# A nanobody against an AsnC/Lrp ligand binding domain protein

The target is transcription regulator AsnC/Lrp ligand binding domain-containing protein.

Target sequence: MRAPSQRRARAVRAFVLIEAKPGKALEAAARIAKIPGVLGAWACTGPYDVIAHVEAVDMKSVGRMVANTLQKVPGIDRTITCVAI

Starting nanobody, numbered sequentially along the chain: QVQLVESGGGSVQAGGSLRLSCAASGSVDDIDIYGWFRQAPGKEREGVAALVTYIGRPYYANSVKGRFTVSLDNAKNTVYLQMNSLKPEDTALYYCAASESAEGDWADYKKYAYWGQGTQVTVSA

Structure prediction before any mutation:
């Protein structure tokens, strides 16, 4: 019989798709990459200007860090959060 | 708005322990980082420890690493600072602080919008 894992809960991961103001994508990506819980942030050439890979302790925490910390980075217009399942 | 109330300060001999508490109330779901700061007479306020709420990540000043532990009880919305192996140099007024954003240097007191009144810790030889 396998012992249950009780050591830690898995982090929730998400991709945040970001529209940035003209000319701000590189600067925004660099700042976003330094936020605690951001695993990576990349300026992109597609329909979104920056994509960030983030983690948090649960889905509610993903939403709060995006709204409270990530969205306040200068140069961000809007974000869409895609939670990994 | 967030209100912070510290408690648990006092006098102890060197080598002793104290646990500080910081009870948070109000819009606590908006807080992404809690910080503990201290200010000794004639000195600038300095960062001691911090906790990023959404990932549970602690930060510590080099002078307290291995001796102090920050934690959060989500059910009570209370942040703790467990202080072990206290030294006379730890004597200071200790403040709890909070910010809605975890961006920037955790030890920069200017990033924190909410502050408690402080609790005195005195460590005698």
């Amino acid at each position: 019989m396998r012992a249950p894992s009780q050591r830690r809960a898995r982090a929730v991961r998400a991709f945040v798709l970001i529209e940035a103001k003209p000319g701000k994508a590189l600067e925004a990506a660099a700042r976003i990459a330094k936020i605690p819980g951001v695993l990576g942030a990349w300026a992109c050439t597609g329909p979104y200007d920056v994509i960030a890979h983030v983690e948090a302790v649960d889905m509610k925490s993903v939403g709060r860090m995006v709204a409270n910390t990530l969205q306040k980075v200068p140069g961000i217009d809007r974000t869409i959060t895609c939670v990994a399942i | 708005q967030v209100q912070l109330v510290e408690s648990g300060g006092g006098s102890v001999q060197a080598g002793g322990s104290l646990r500080l508490s910081c009870a948070a109330s109000g819009s606590v779901d908006d807080i992404d980082i809690y910080g503990w700061f201290r200010q000794a007479p004639g000195k600038e306020r300095e960062g001691v420890a911090a906790l990023v709420t959404y990932i549970g990540r602690p930060y510590y000043a080099n002078s307290v690493k291995g001796r102090f532990t920050v934690s959060l009880d989500n059910a009570k919305n209370t942040v703790y600072l467990q202080m072990n192996s206290l030294k006379p140099e730890d004597t200071a007024l200790y403040y709890c602080a909070a910010s809605e954003s975890a961006e920037g240097d955790w030890a920069d007191y200017k990033k924190y919008a909410y502050w408690g009144q402080g609790t005195q810790v005195t460590v005698s030889a």

All structures and binding effects described here are computed, not measured.

## The CDR loops at the target surface

Candidate 1 changes the binder's E to T at position 100 and S to Y at position 101, for a large predicted loss. Binder E100 forms a salt bridge with target K72, which the shorter, neutral T100 only grazes. The new Y101 rests against target T69 and K72, but this packing apparently cannot replace the charge pair.

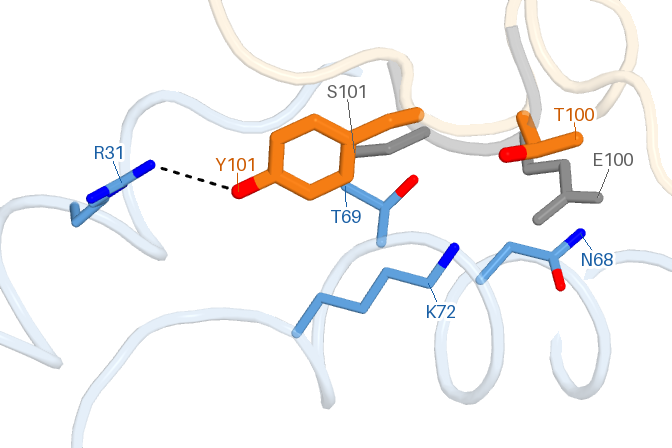
E to T at position 100 and S to Y at position 101, with old side chains gray, new ones orange, and target R31, N68, T69 and K72 blue. Throughout, dashed lines are the polar contacts of just the one model drawn; the description keeps to bonds found in a majority of the models.

Candidate 2 carries D to Y at position 30 and G to D at position 56. Predicted binding is improved, and this becomes the parent, the design that receives the next changes. Binder position 30 trades a backbone hydrogen bond to target N68 for a glancing contact, while position 56 still only brushes target V57. Binder D32 gains a hydrogen bond to the backbone of target T69, which may help, but neither change can be credited alone.

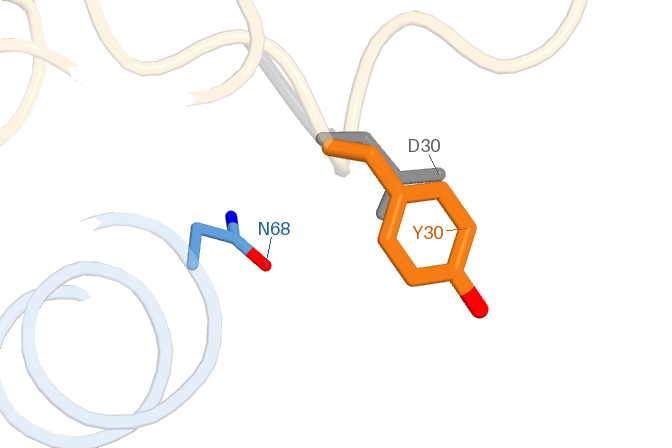
D to Y at position 30, beside target N68.

With Y to F at position 30 and I to R at position 55, predicted affinity falls sharply in candidate 3. The parent's I55 lies against target E55 and A56, whereas the candidate has no reliable bound arrangement. A long, charged side chain may fit poorly here, even with a target glutamate nearby.

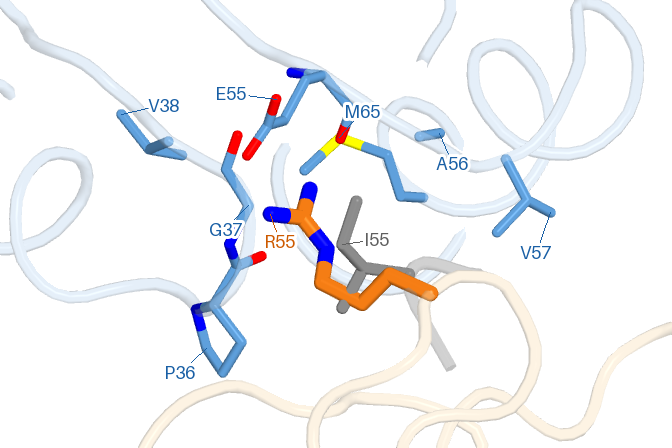
I to R at position 55, laid onto the parent's pose near target P36, G37, E55 and A56.

## Around target P36 and the facing helix

Candidate 4 combines Y to V at position 54 with Y to S at position 59, and predicted binding is greatly reduced. Binder Y54 nestles against target P36, S61 and M65, hydrogen bonds to the backbone of P36, and pairs backbone to backbone with target V57. Binder Y59 merely skims P36. The candidate cannot be placed with confidence, and losing the well-connected Y54 is the likelier cause.

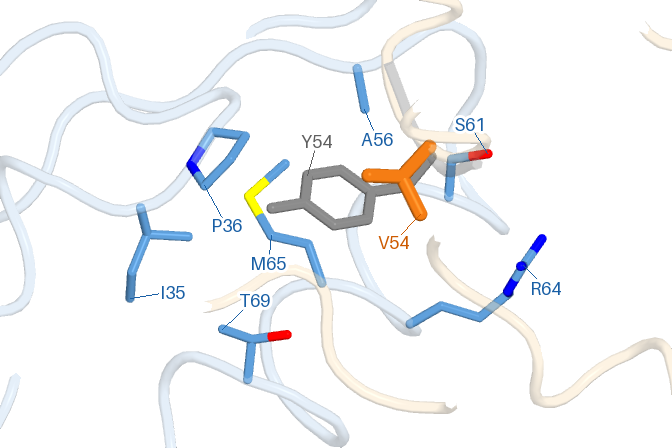
Y to V at position 54, among target P36, S61 and M65.

In candidate 5, D to E at position 32 and D to S at position 105 give a large predicted loss. Binder D32 hydrogen bonds to target N68 and T69, while E32 keeps only a bond to T69. Backbone bonds from binder I31 to target R64 and from binder A102 to target T69 also disappear. Position 105 makes no lasting contact either way, suggesting that glutamate fits this polar network poorly.

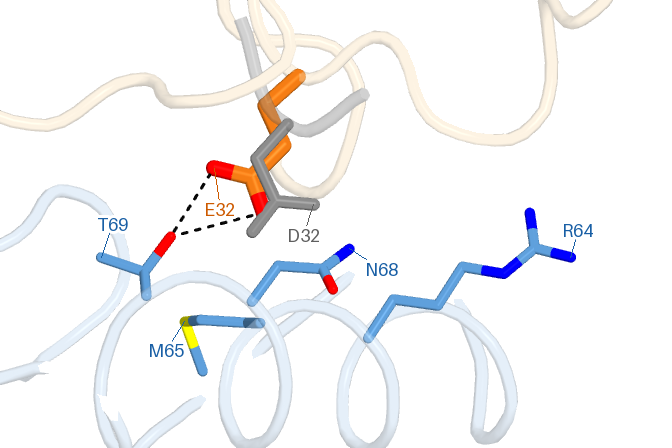
D to E at position 32, facing target R64, N68 and T69.

Candidate 6 has Y to L at position 54 and A to Q at position 102. Predicted affinity falls steeply, and no convincing complex emerges. Leucine is hydrophobic but lacks tyrosine's ring and hydroxyl. Glutamine may also crowd the spot where the small binder A102 touches target P36 and bonds through its backbone to target T69.

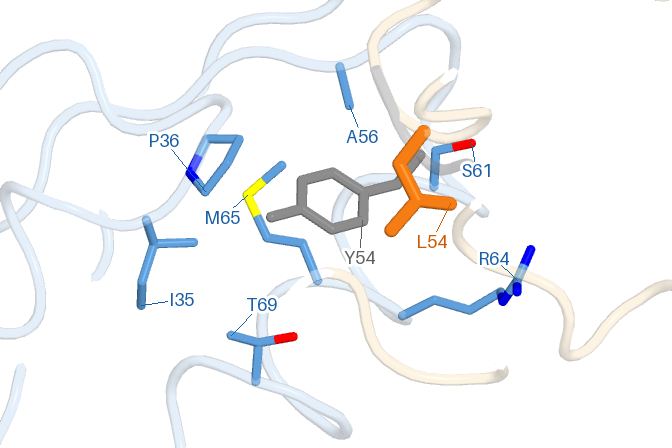
Y to L at position 54, near target P36, S61 and M65.

Y to T at position 54 and E to I at position 103 leave candidate 7 with greatly reduced predicted binding. The changes remove both the tyrosine ring and the charge that pairs binder E103 with target R31. With the candidate's placement uncertain, their effects cannot be separated.

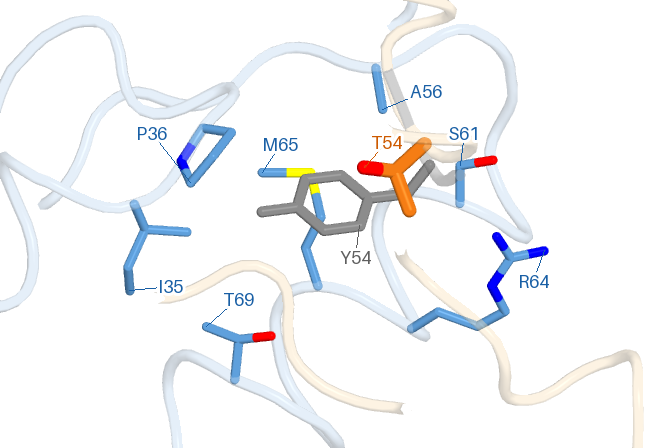
Y to T at position 54, with target P36, S61 and M65.

Candidate 8 pairs Y to V at position 54 with E to Q at position 103, and the predicted loss is again large. Glutamine keeps roughly the shape of binder E103 but cannot form its salt bridge to target R31. No dependable pose results, consistent with valine being too small to span the surface that binder Y54 covers.

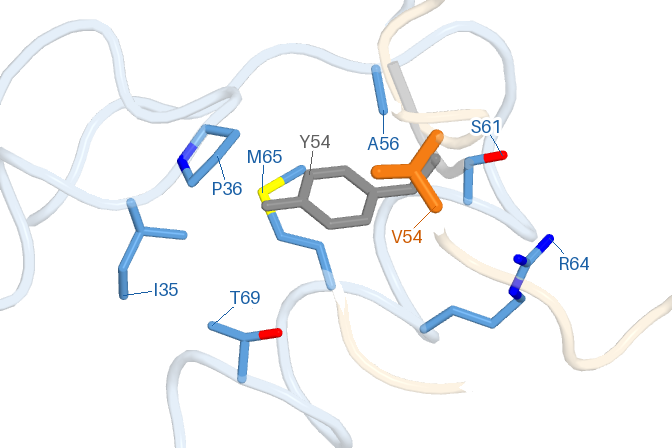
Y to V at position 54, beside target I35, P36, S61 and M65.

For candidate 9, the changes are T to E at position 53 and R to W at position 57. Predicted binding is reduced. Binder E53 gains a salt bridge to target R64, but the bridge from binder R57 to target E55 is gone, and W57 finds no stable partner. Binder D32 also loses its bond to the backbone of target T69. The new charge pair seems not to cover these costs.

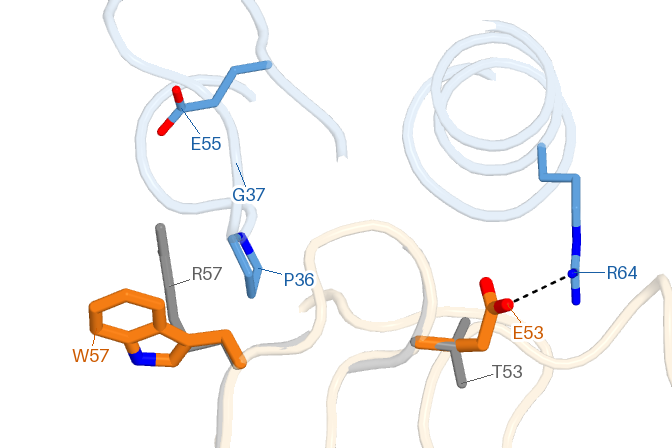
T to E at position 53 and R to W at position 57, with target E55 and R64.

## The loops surrounding target T69

Candidate 10 introduces D to L at position 32 and E to G at position 103, and predicted affinity falls sharply. Binder L32 leans on target R64 but cannot reproduce aspartate's hydrogen bonds to target N68 and T69. Binder G103 gives up the contacts with target R31 and I35. Either loss could contribute.

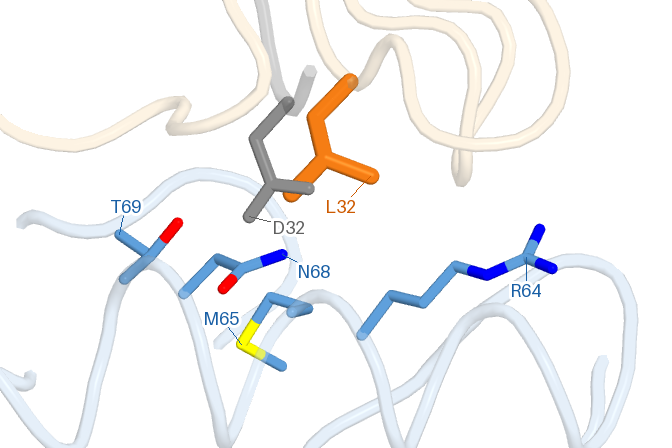
D to L at position 32, next to target R64, N68 and T69.

Candidate 11, with I to T at position 55 and S to R at position 101, shows a large predicted loss and no well-defined binding mode. Threonine adds polarity where binder I55 meets target E55 and A56. Arginine puts bulk and positive charge near target K72, which binder S101 only brushes. Both are plausible liabilities.

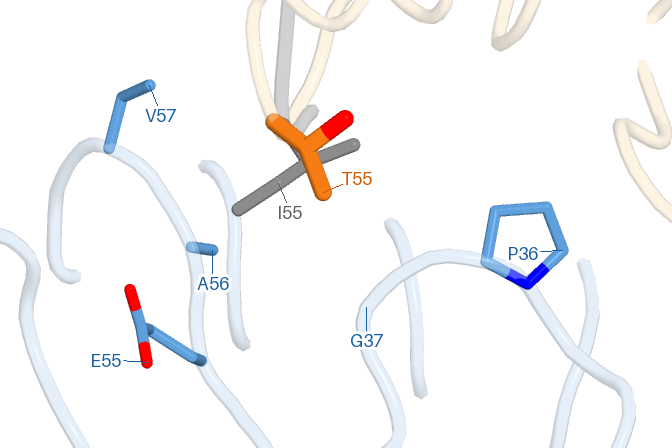
I to T at position 55, near target P36, E55 and A56.

A to T at position 102 and E to R at position 103 make up candidate 12, whose predicted binding is strongly reduced. Its position on the target is unresolved. Judging from the parent, the charge reversal could turn attraction to target R31 into repulsion, and the branched threonine could crowd target P36.

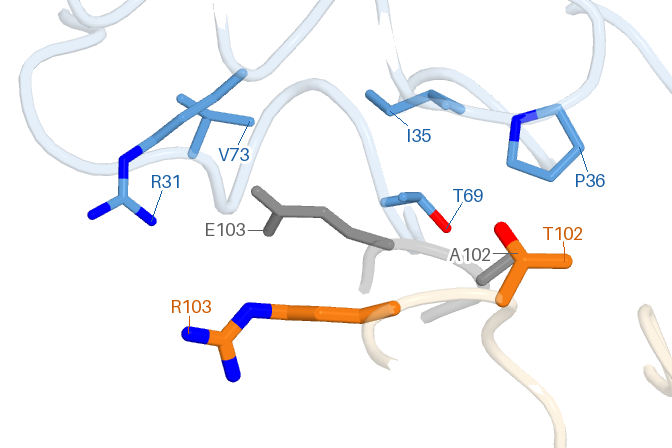
A to T at position 102 and E to R at position 103, with target R31, I35, P36 and T69.

Candidate 13 has D to N at position 32 and E to L at position 103. Predicted affinity rises, making this the parent. Binder N32 keeps a hydrogen bond to target T69 but shifts from N68 to R64, packing against that residue and bonding to its side chain and backbone. Binder T53 also bonds to R64, while binder D29 lets go of it. Binder L103 gives up the salt bridge to target R31 and settles against target I35, K72 and V73. A neutral amide can both donate and accept hydrogen bonds, and leucine suits a largely nonpolar patch, so both changes may contribute.

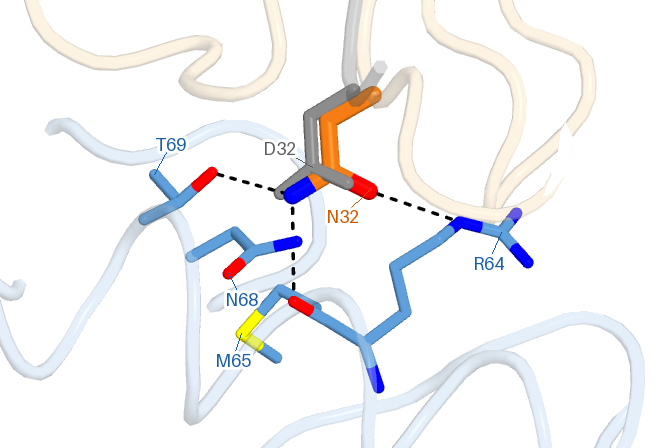
D to N at position 32, facing target R64, M65, N68 and T69.

In candidate 14, N to Q at position 32 and S to H at position 101 leave predicted binding essentially unchanged, and the parent stays. Binder Q32 retains a bond to target T69 and touches N68, but binder positions 31, 32 and 53 lose their bonds to target R64. Binder H101 replaces serine's bond to the backbone of target N68 with packing against T69 and K72, possibly offsetting those losses.

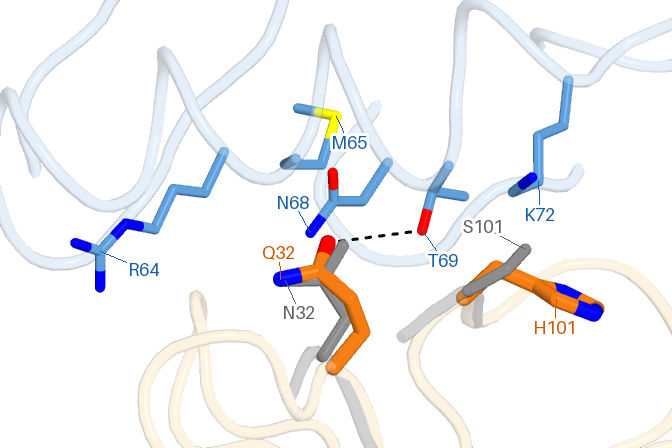
N to Q at position 32 and S to H at position 101, along target R64, N68, T69 and K72.

Candidate 15 changes Y to V at position 54 and L to V at position 103, for a large predicted loss. No trustworthy pose is found. The shorter valines probably reach less of the target, around P36 and M65 from position 54 and around I35 and V73 from position 103.

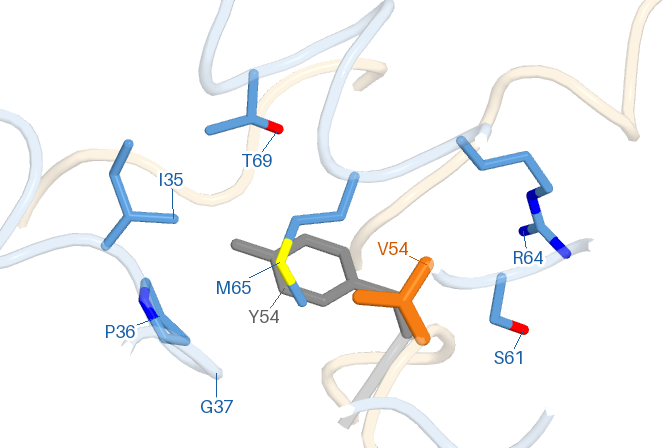
Y to V at position 54, near target P36, G37, S61 and M65.

With N to Y at position 32 and S to R at position 101, candidate 16 has greatly reduced predicted binding and no settled placement. Both compact parent residues hydrogen bond to the target stretch from R64 to T69, where these much larger replacements may not fit together.

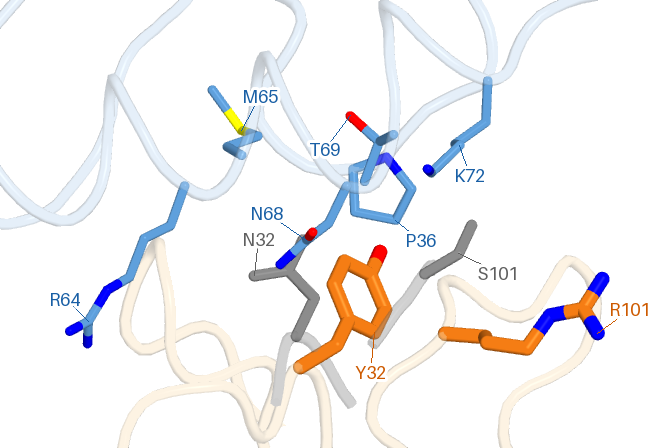
N to Y at position 32 and S to R at position 101, with target R64, N68, T69 and K72.

Candidate 17 carries D to E at position 56 and L to K at position 103, and predicted affinity falls steeply. Binder E56 now packs against target V57. Binder K103 bonds to the backbone of target K72 and still touches V73, but loses I35, and binder I31 loses its bond to target R64. A positive charge on the nonpolar patch may outweigh the added contacts.

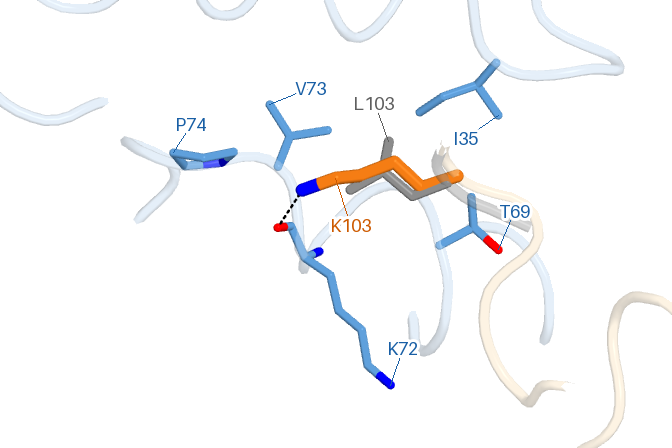
L to K at position 103, among target I35, K72 and V73.

## CDR1 and CDR2, from target E55 to N68

Candidate 18 combines Y to D at position 30 with I to V at position 55. The result is a predicted gain, and both changes are carried forward. The restored binder D30 makes the same backbone bond to target N68 as the parent's Y30, while binder V55 lies against target E55 instead of P36 and G37. Binder D29 gains a salt bridge to target K60, but that also appears in candidate 17, so the contacts do not fully explain the gain.

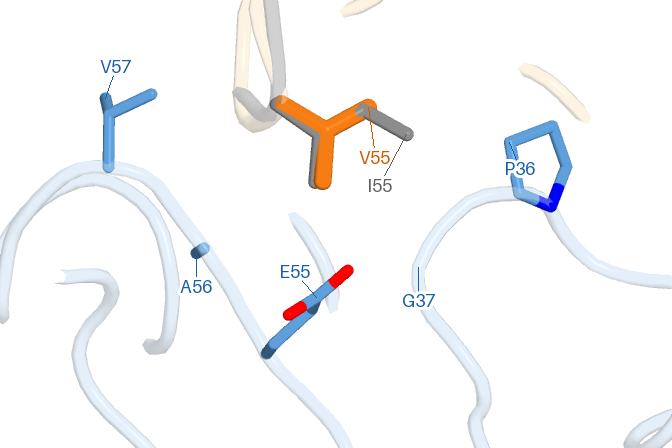
I to V at position 55, beside target P36, G37 and E55.

In candidate 19, V to I at position 28 and N to E at position 32 greatly reduce predicted binding, leaving the complex poorly defined. Binder V28 has no persistent target contact, whereas binder N32 engages target R64 and T69. Glutamate is therefore the likelier cause, as in candidate 5.

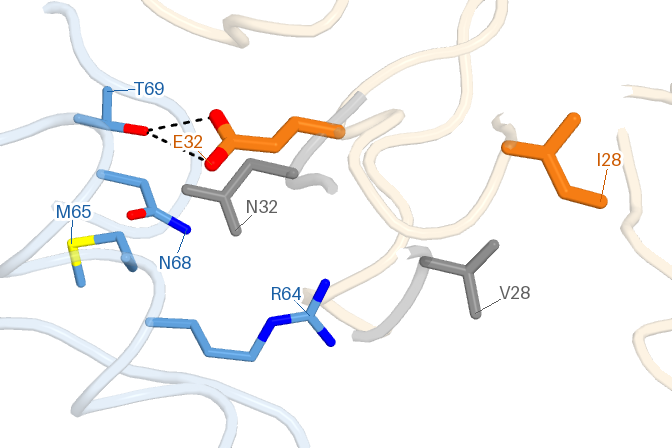
V to I at position 28 and N to E at position 32, with target R64, N68 and T69.

## The whole interface

Candidate 18 is the best design overall, with a confidently modelled interface and a large predicted gain over the start. It retains D to N at position 32, I to V at position 55, G to D at position 56 and E to L at position 103.

Final sequence: QVQLVESGGGSVQAGGSLRLSCAASGSVDDINIYGWFRQAPGKEREGVAALVTYVDRPYYANSVKGRFTVSLDNAKNTVYLQMNSLKPEDTALYYCAASESALGDWADYKKYAYWGQGTQVTVSA

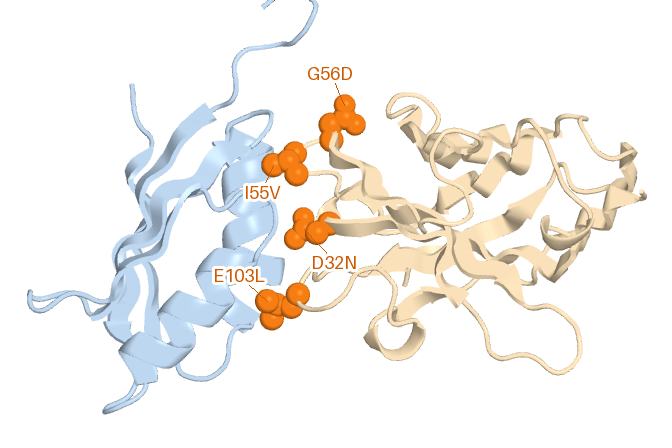
The final complex, with the target pale blue, the binder pale orange and side chains that differ from the start as orange spheres.

Because changes always come in pairs, preferences at single positions are inferences. The predictions most consistently favor tyrosine at binder position 54, against target P36, S61 and M65. Every candidate with valine, leucine or threonine there shows a large predicted loss. They also favor a neutral amide at position 32, particularly asparagine bonded to target R64 and T69, and leucine at position 103 on target I35, K72 and V73.

Around these anchors, the predictions favor a branched nonpolar residue at binder position 55 and a small one at 102. Salt bridges from binder D29 to target K60 and from binder R57 to target E55 complete the interface, and binder E100 is best retained. The predictions disfavor glutamate, leucine or tyrosine at position 32, arginine or threonine at 55, arginine at 101, and glycine or a positive charge at 103.